The target is a DsrE family protein from Listeria.

Target sequence: MNILLHINDAERFPMLRSNIKNLTKAEFDGTITVVANGGAVKKYYEEDERKFLEAFAERVEFIACCNSLAANHLYAEDLPPMIEIVPNGILEVVERQAEGYGYIKV

Starting binder sequence: SYMKRVNRAVKALAKFIKANAKEPKEHLELLEQIANAPDQFVISRYLMRIYPVALRAAKKDPEAQPVLERVEEFIKAVRKIIRESQ

Backbone model:
């Protein structure tokens, strides 16, 4: 089973962290994929989120929308190393749902 | 085009990995994919895949820490090369 966590709002990042921690405590063995759009991509750049991102870098696929990075004037080279960049986060969400991912809006 | 600069960085990291990593094969296979990538987003996919390999190795063996640091520098450099080409 594949889970897609879609986050658009930076203030929802604490809930995202809780969702991921709870999935791992439940011993969910499928894929966990995060797609960040809009202002949520800014959280990837925050130093106080870095420990969480590193702790889950092997377990969780963290994705940033390229268009959202550009809209927020964020440089790709300053993004943490475990984050994947895709052209369009909305299209990524649609493609993953077509592949049978369970969609969760954070 | 940014691929000439990316391939120069790939060659430098591959040389470092051959000389310094105990298990270089998976790193080198992923670097080959980066060198042959058709666009920046396929590069980004393989950058994201090479990082966990290096992270896992560094967690198991402190002597692999220099490889992880070099991979992190490589990822930053490739992202910068691509941005500067736009």
């Amino acid at each position: 089973m594949n889970i897609l966590l879609h986050i658009n709002d930076a203030e929802r990042f604490p809930m995202l962290r809780s969702n991921i921690k709870n999935l791992t405590k439940a011993e969910f063995d499928g894929t966990i994929t995060v797609v960040a759009n809009g202002g949520a991509v800014k959280k990837y750049y925050e130093e106080d989120e870095r420990k969480f991102l590193e702790a889950f870098a092997e377990r969780v696929e963290f994705i940033a929308c390229c268009n959202s990075l550009a809209a927020n004037h964020l440089y790709a080279e300053d993004l943490p190393p475990m984050i994947e960049i895709v052209p369009n986060g909305i299209l990524e969400v649609v493609e993953r749902q077509a592949e049978g991912y369970g969609y969760i809006k954070v | 085009s940014y691929m000439k600069r990316v391939n120069r960085a790939v060659k430098a990291l591959a040389k470092f990995i051959k000389a310094n990593a105990k298990e270089p094969k998976e790193h080198l296979e992923l670097l080959e994919q980066i060198a042959n990538a058709p666009d920046q987003f396929v590069i980004s996919r393989y950058l994201m895949r090479i990082y966990p390999v290096a992270l896992r190795a560094a967690k198991k063996d402190p002597e692999a820490q220099p490889v992880l640091e070099r991979v992190e520098e490589f990822i930053k450099a490739v992202r910068k090369i691509i941005r500067e080409s736009q």

All structures and binding outcomes here were predicted by computation, and none was measured experimentally.

## Variant 1

The binder's arginine 56 was changed to lysine and arginine 79 to isoleucine. Arg56 had formed a salt bridge with the target's Glu58, while Arg79 lay against target Ala76, Glu77 and Leu79 and hydrogen-bonded to the backbone of Leu79, Pro80 and Ile83. The variant was predicted to bind far worse than the baseline, the starting design, and had no reliable pose. Isoleucine's side chain cannot make those hydrogen bonds, a plausible cause, though neither replacement was isolated.

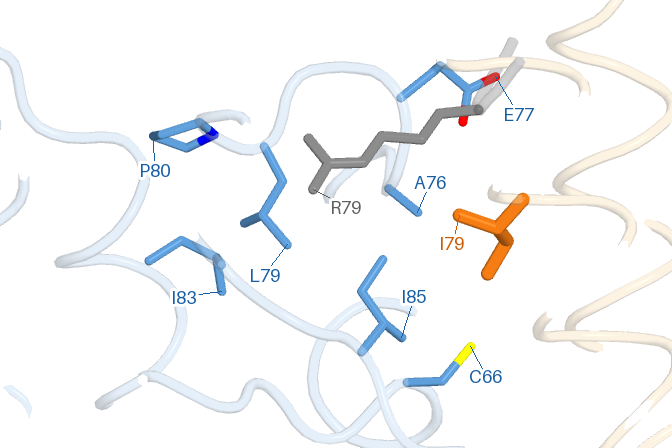
Arginine 79 to isoleucine near target Leu79, Pro80 and Ile83, with the old side chain gray, the new one orange and target residues blue. Dashes in these pictures mark polar contacts in a single prediction; some don't hold up in repeat predictions, and the text doesn't count them.

## Variant 2

Serine 44 to threonine altered a helix 3 residue that touched the target's Ile85 and hydrogen-bonded to its backbone. A large predicted loss followed, with no dependable placement of the binder. Threonine keeps the hydroxyl, so its branch close to the backbone may have been the difficulty.

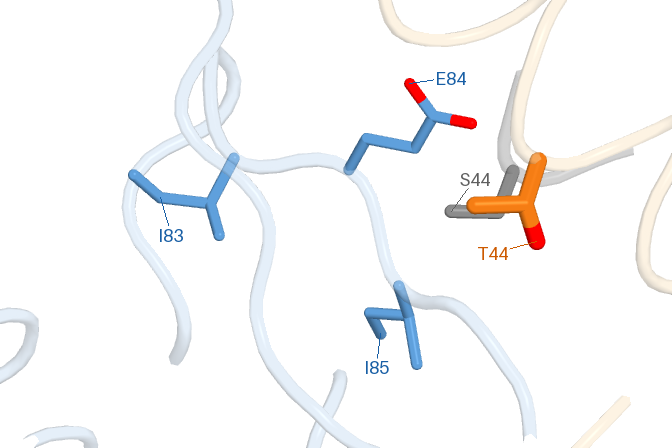
Serine 44 to threonine beside target Ile83, Glu84 and Ile85.

## Variant 3

Helix 4 received isoleucine 75 to phenylalanine and lysine 76 to glutamine. Ile75 had rested on target Pro81, and Lys76 had bonded to the Glu77 backbone and paired with Asp78. By the score, this variant was far inferior, and its binding mode was uncertain. Added bulk, lost charge or both could have been responsible.

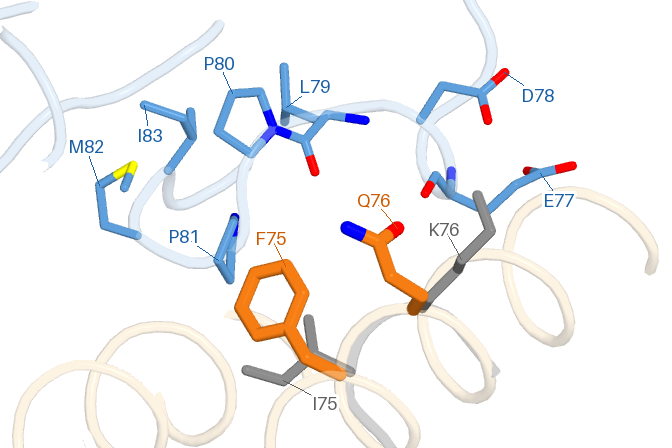
Isoleucine 75 to phenylalanine and lysine 76 to glutamine, overlaid on the baseline pose near target Glu77, Asp78 and Pro81.

## Variant 4

Arginine 45 to methionine was paired with proline 52 to valine. Arg45 had made a salt bridge with target Glu84, whereas Pro52 only grazed Ala57 and Glu58. Predicted binding was much worse, and no convincing complex emerged. Methionine cannot pair with an acid, but valine might also have reshaped helix 3.

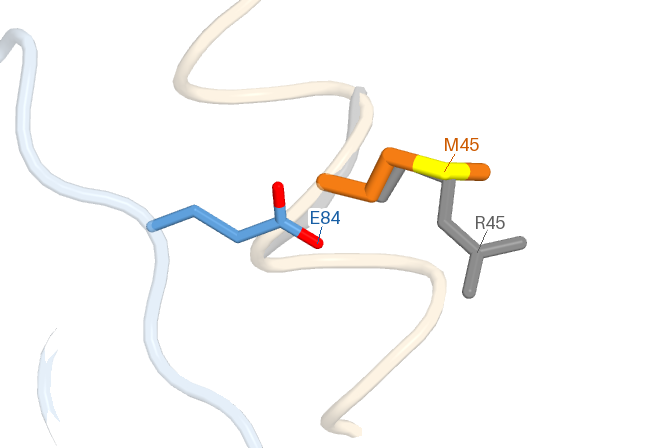
Arginine 45 to methionine, overlaid on the baseline pose beside target Glu84.

## Variant 5

The replacements were phenylalanine 41 to isoleucine and arginine 56 to methionine. Phe41 had covered target Cys66, Ile85, Val86 and Pro87, and Arg56 had paired with Glu58. The result was a heavy predicted loss, without a trustworthy pose. Giving up either the broad ring or the salt bridge could explain it.

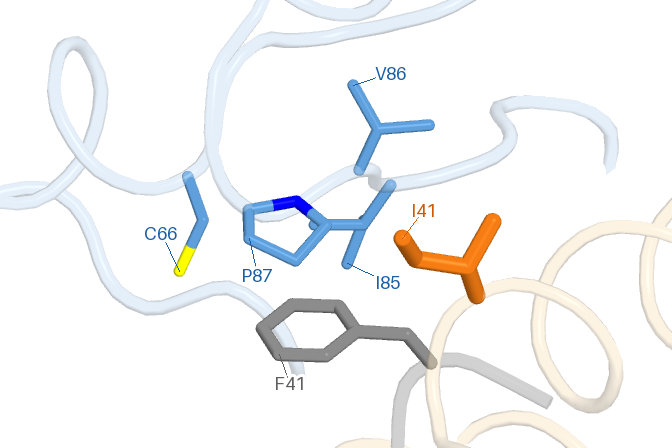
Phenylalanine 41 to isoleucine among target Cys66, Ile85, Val86 and Pro87.

## Variant 6

This variant combined tyrosine 51 to proline with isoleucine 75 to valine. Both original residues had touched target Pro81, and Tyr51 also reached Met82. It was far inferior by the score and could not be placed with confidence. Both replacements removed nonpolar surface, and proline may additionally have distorted helix 3.

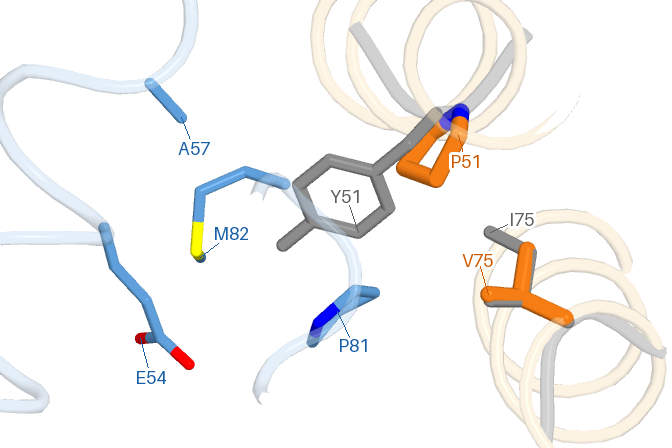
Tyrosine 51 to proline and isoleucine 75 to valine, overlaid on the baseline pose near target Pro81 and Met82.

## Variant 7

Lysine 80 to glutamate reversed the charge of a helix 4 residue lying against target Glu77. The binder was predicted to bind much worse, with no settled pose. Repulsion from the target's Glu77 and neighboring Asp78 was the likely reason.

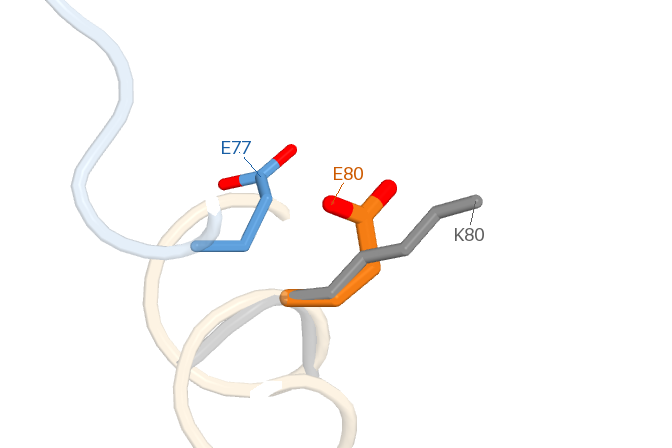
Lysine 80 to glutamate, overlaid on the baseline pose beside target Glu77.

## Variant 8

Serine 44 to asparagine returned to the residue bonded to the target's Ile85 backbone. The score was essentially unchanged, and the baseline stayed. Asn44 still touched Ile85 but lacked the hydrogen bond, and binder Arg45 lost its salt bridge to target Glu84. Meanwhile, binder Met48 gained contact with target Ile83, and binder Leu55 with target Glu58, perhaps compensating. The serine's bond thus appeared dispensable, suggesting that threonine's problem had been shape.

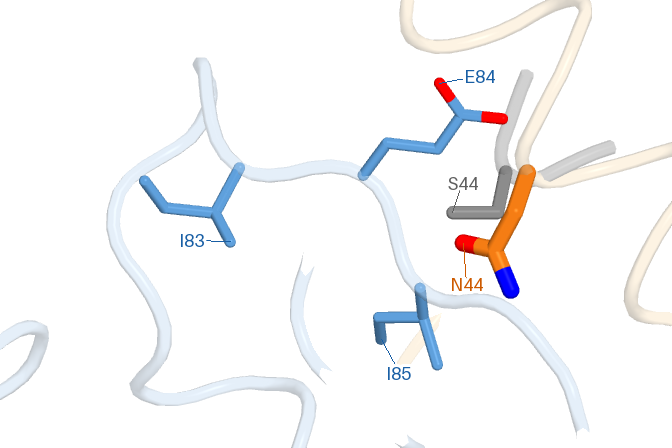
Serine 44 to asparagine beside target Ile83, Glu84 and Ile85.

## Variant 9

Arginine 79 to lysine was made alone, at the residue bonded to the backbone of target Leu79, Pro80 and Ile83. It produced a large predicted loss. Lys79 still touched target Ala76 and Glu77 but made none of those bonds, and binder Lys76 lost its hold on target Glu77 and Asp78. Positive charge was apparently insufficient: arginine's guanidinium group can donate hydrogen bonds across a wider span than lysine's single amine.

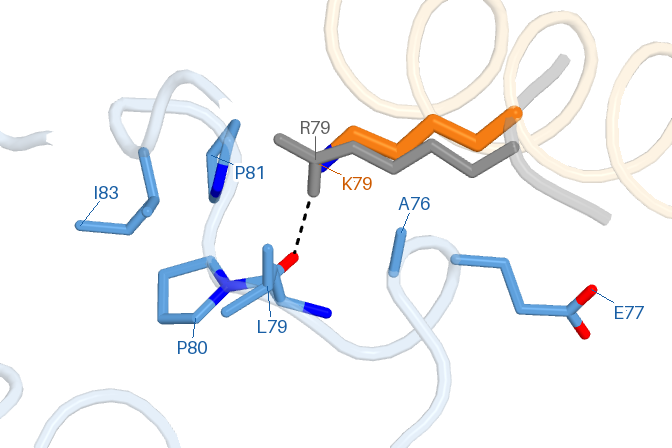
Arginine 79 to lysine near target Ala76, Glu77, Leu79, Pro80 and Ile83.

## Variant 10

Lysine 76 to tyrosine accompanied arginine 79 to lysine. The original pair had engaged target Glu77, Asp78 and the backbone beyond them. The variant was predicted to bind far worse, and its position on the target was unresolved. Since Lys79 alone had caused a large loss, little could be learned about the tyrosine.

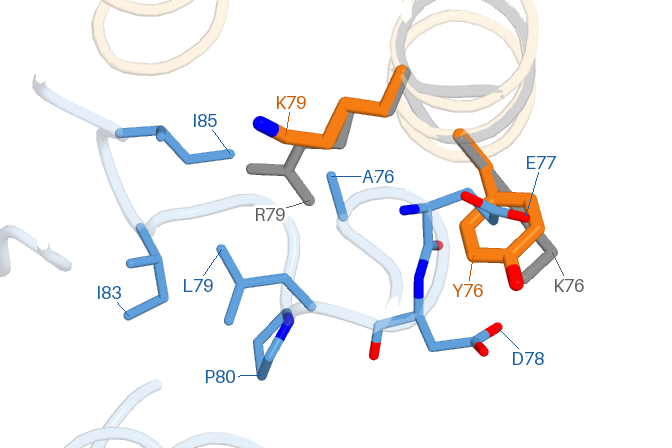
Lysine 76 to tyrosine and arginine 79 to lysine, overlaid on the baseline pose near target Glu77, Asp78 and Leu79.

## Variant 11

Phenylalanine 41 to methionine changed the residue covering target Cys66, Ile85, Val86 and Pro87. The score marked it as greatly inferior, and no credible pose was found. Methionine is also hydrophobic, so this patch probably needed the breadth and rigidity of a ring, which isoleucine had lacked too.

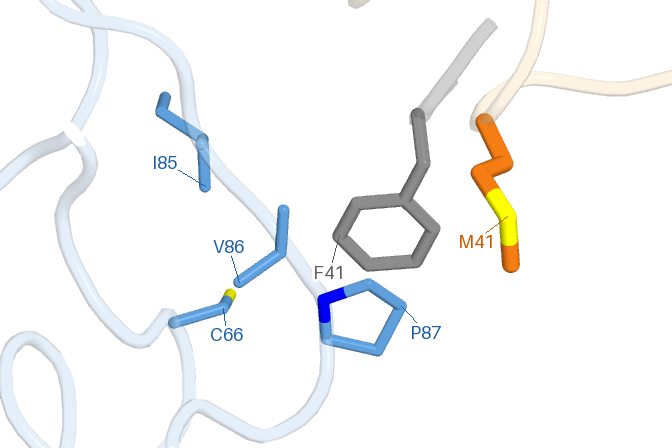
Phenylalanine 41 to methionine among target Cys66, Ile85, Val86 and Pro87.

## Variant 12

Leucine 55 to threonine came with arginine 83 to glutamate. Leu55 had only brushed target Glu54, Ala57 and Glu58, while Arg83 lay on Tyr75 and formed a salt bridge with Glu77. The predicted loss was large and the binding mode unclear. An acid facing Glu77 was a likely contributor, though the threonine could not be excluded.

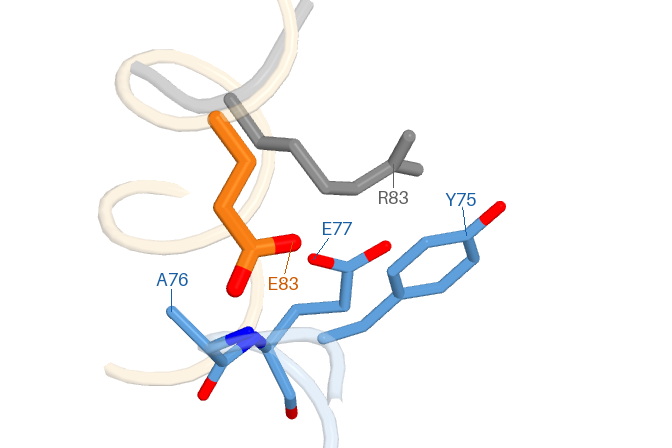
Arginine 83 to glutamate, overlaid on the baseline pose near target Tyr75, Ala76 and Glu77.

## Variant 13

Here tyrosine 51 to glutamate was joined by arginine 83 to methionine. Tyr51 had contacted target Pro81 and Met82, and Arg83 had contacted Tyr75 and Glu77. Binding was predicted to be much worse, with no reliable complex. Putting charge against a nonpolar patch while removing a salt bridge offered two possible causes.

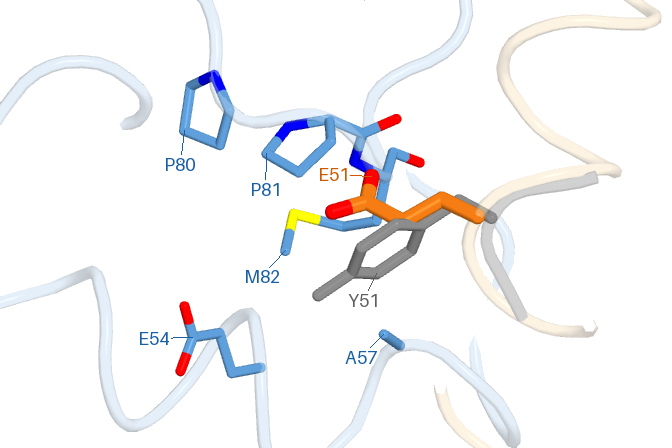
Tyrosine 51 to glutamate, overlaid on the baseline pose near target Glu54, Pro81 and Met82.

## Variant 14

Glutamate 72 to leucine and arginine 83 to tyrosine both fell in helix 4. Glu72 had scarcely reached target Pro81, whereas Arg83 engaged Tyr75 and Glu77. This pair was far inferior by the score and left the pose in doubt. Tyrosine may have fitted poorly beside Glu77, but the two effects could not be separated.

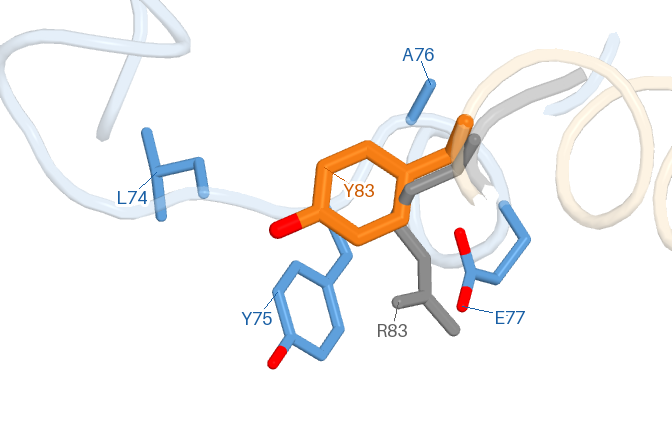
Arginine 83 to tyrosine, overlaid on the baseline pose near target Tyr75, Ala76 and Glu77.

## Variant 15

Valine 10 to isoleucine was combined with methionine 48 to lysine. Val10, in helix 1, had no persistent target contact, while Met48, in helix 3, lay against target Glu61 and Glu84. The variant was predicted to bind far better and became the baseline, with both replacements retained. Lys48 formed salt bridges with both glutamates and packed against target Met82 and Glu84, while Ile10 remained off the interface. Placing a positive charge between two acids was the likelier explanation, although a contribution from Ile10 was not ruled out.

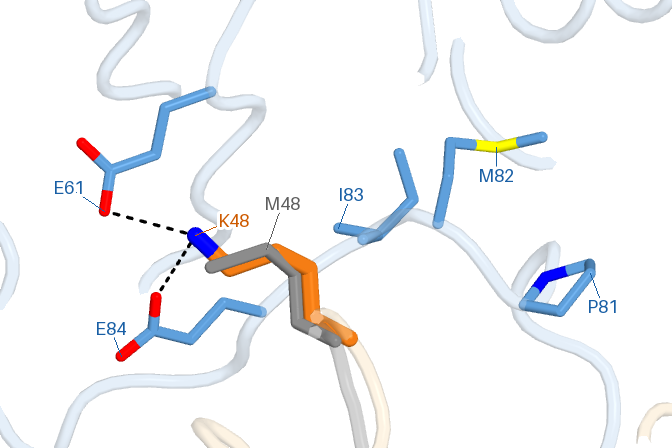
Methionine 48 to lysine near target Glu61, Met82 and Glu84.

## Variant 16

Proline 52 to lysine changed a helix 3 residue that, in the new baseline, rested on target Glu58. This brought a clear predicted gain and was carried forward. Lys52 made only glancing contact with target Ala57, Glu58 and Val60, so direct contacts did not explain the result. Removing proline may have steadied the helix, or the added charge may have suited the acidic surroundings.

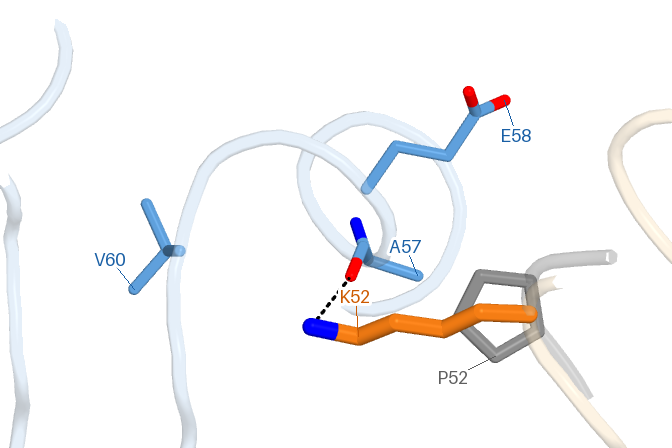
Proline 52 to lysine near target Ala57, Glu58 and Val60.

## Variant 17

Glutamate 72 to arginine was tried with arginine 83 to glutamine. Glu72 had been marginally in contact with target Pro81, and Arg83 had touched Tyr75 and paired with Glu77. Predicted binding stayed about level, so neither was kept. Arg72 formed a salt bridge with target Glu54, which also gained a hydrogen bond from binder Tyr51. Gln83 still touched target Tyr75 and bonded to the Ala76 backbone. However, the salt bridge from position 83 disappeared, along with binder Lys76's bonds to target Glu77 and Asp78 and binder Arg79's contact with Glu77. These changes may have offset one another.

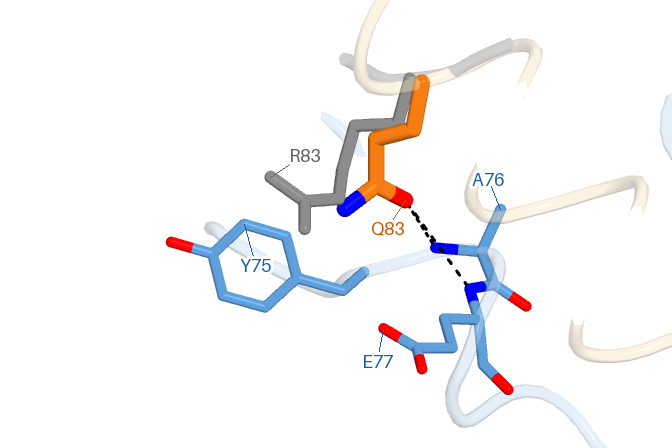
Arginine 83 to glutamine near target Tyr75, Ala76 and Glu77.

## Variant 18

Phenylalanine 41 to tryptophan enlarged the ring over target Cys66, Ile85, Val86 and Pro87. The variant was comparable by the score, and the baseline was retained. Trp41 covered the same residues, while binder Lys48 lost its packing against target Glu84 but kept the salt bridge. Together with the methionine result, this suggested a preference for an aromatic ring, with no benefit from extra size.

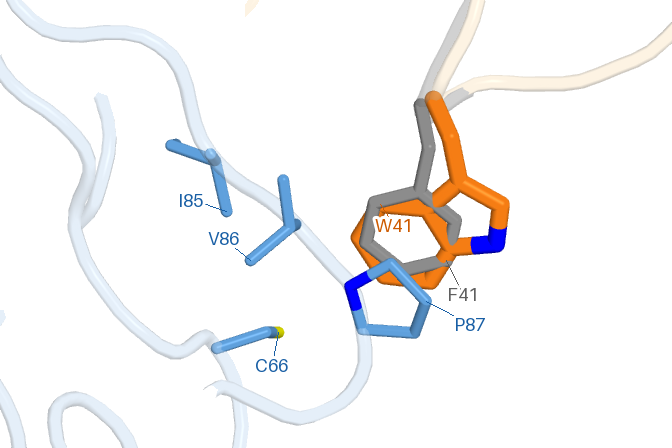
Phenylalanine 41 to tryptophan among target Cys66, Ile85, Val86 and Pro87.

## The resulting design and the target's preferences

The best design was variant 16, carrying valine 10 to isoleucine, methionine 48 to lysine and proline 52 to lysine. It was predicted to bind far better than the start, with a confidently modelled interface.

Final binder sequence: SYMKRVNRAIKALAKFIKANAKEPKEHLELLEQIANAPDQFVISRYLKRIYKVALRAAKKDPEAQPVLERVEEFIKAVRKIIRESQ

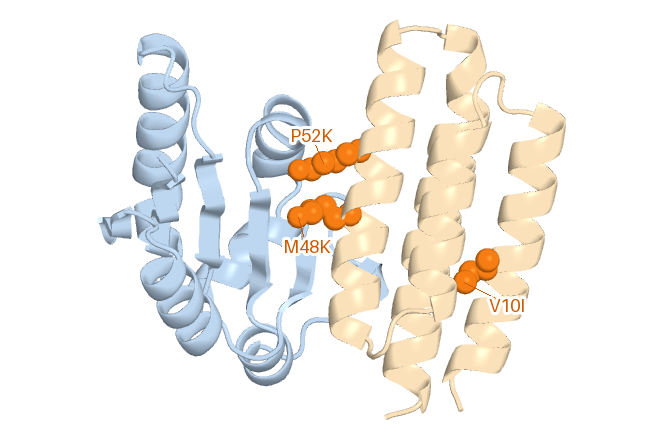
The final complex, with the target pale blue, the binder pale orange and side chains that differ from the start as orange spheres.

The predictions favored positive side chains along the target's acidic surface. On binder helix 3, Lys48 bridged target Glu61 and Glu84, Arg45 also paired with Glu84, and Lys59 paired with Glu58. Lysine was preferred to proline at binder position 52. On helix 4, Lys76, Lys80 and Arg83 gathered around target Glu77 and Asp78, although glutamine was tolerated at 83 alongside Arg72. Binder position 79 favored arginine specifically, probably for its bonds to the target backbone.

The nonpolar contacts favored an aromatic ring at binder position 41, against target Cys66 and Ile85 through Pro87. Binder Tyr51 and Ile75 covered target Pro81, though neither was tested alone. Serine or asparagine suited binder position 44.

The clearest things to avoid, by these predictions, were methionine at binder position 41, threonine at 44, lysine at 79 and an acid at 80, each of which caused a large loss by itself.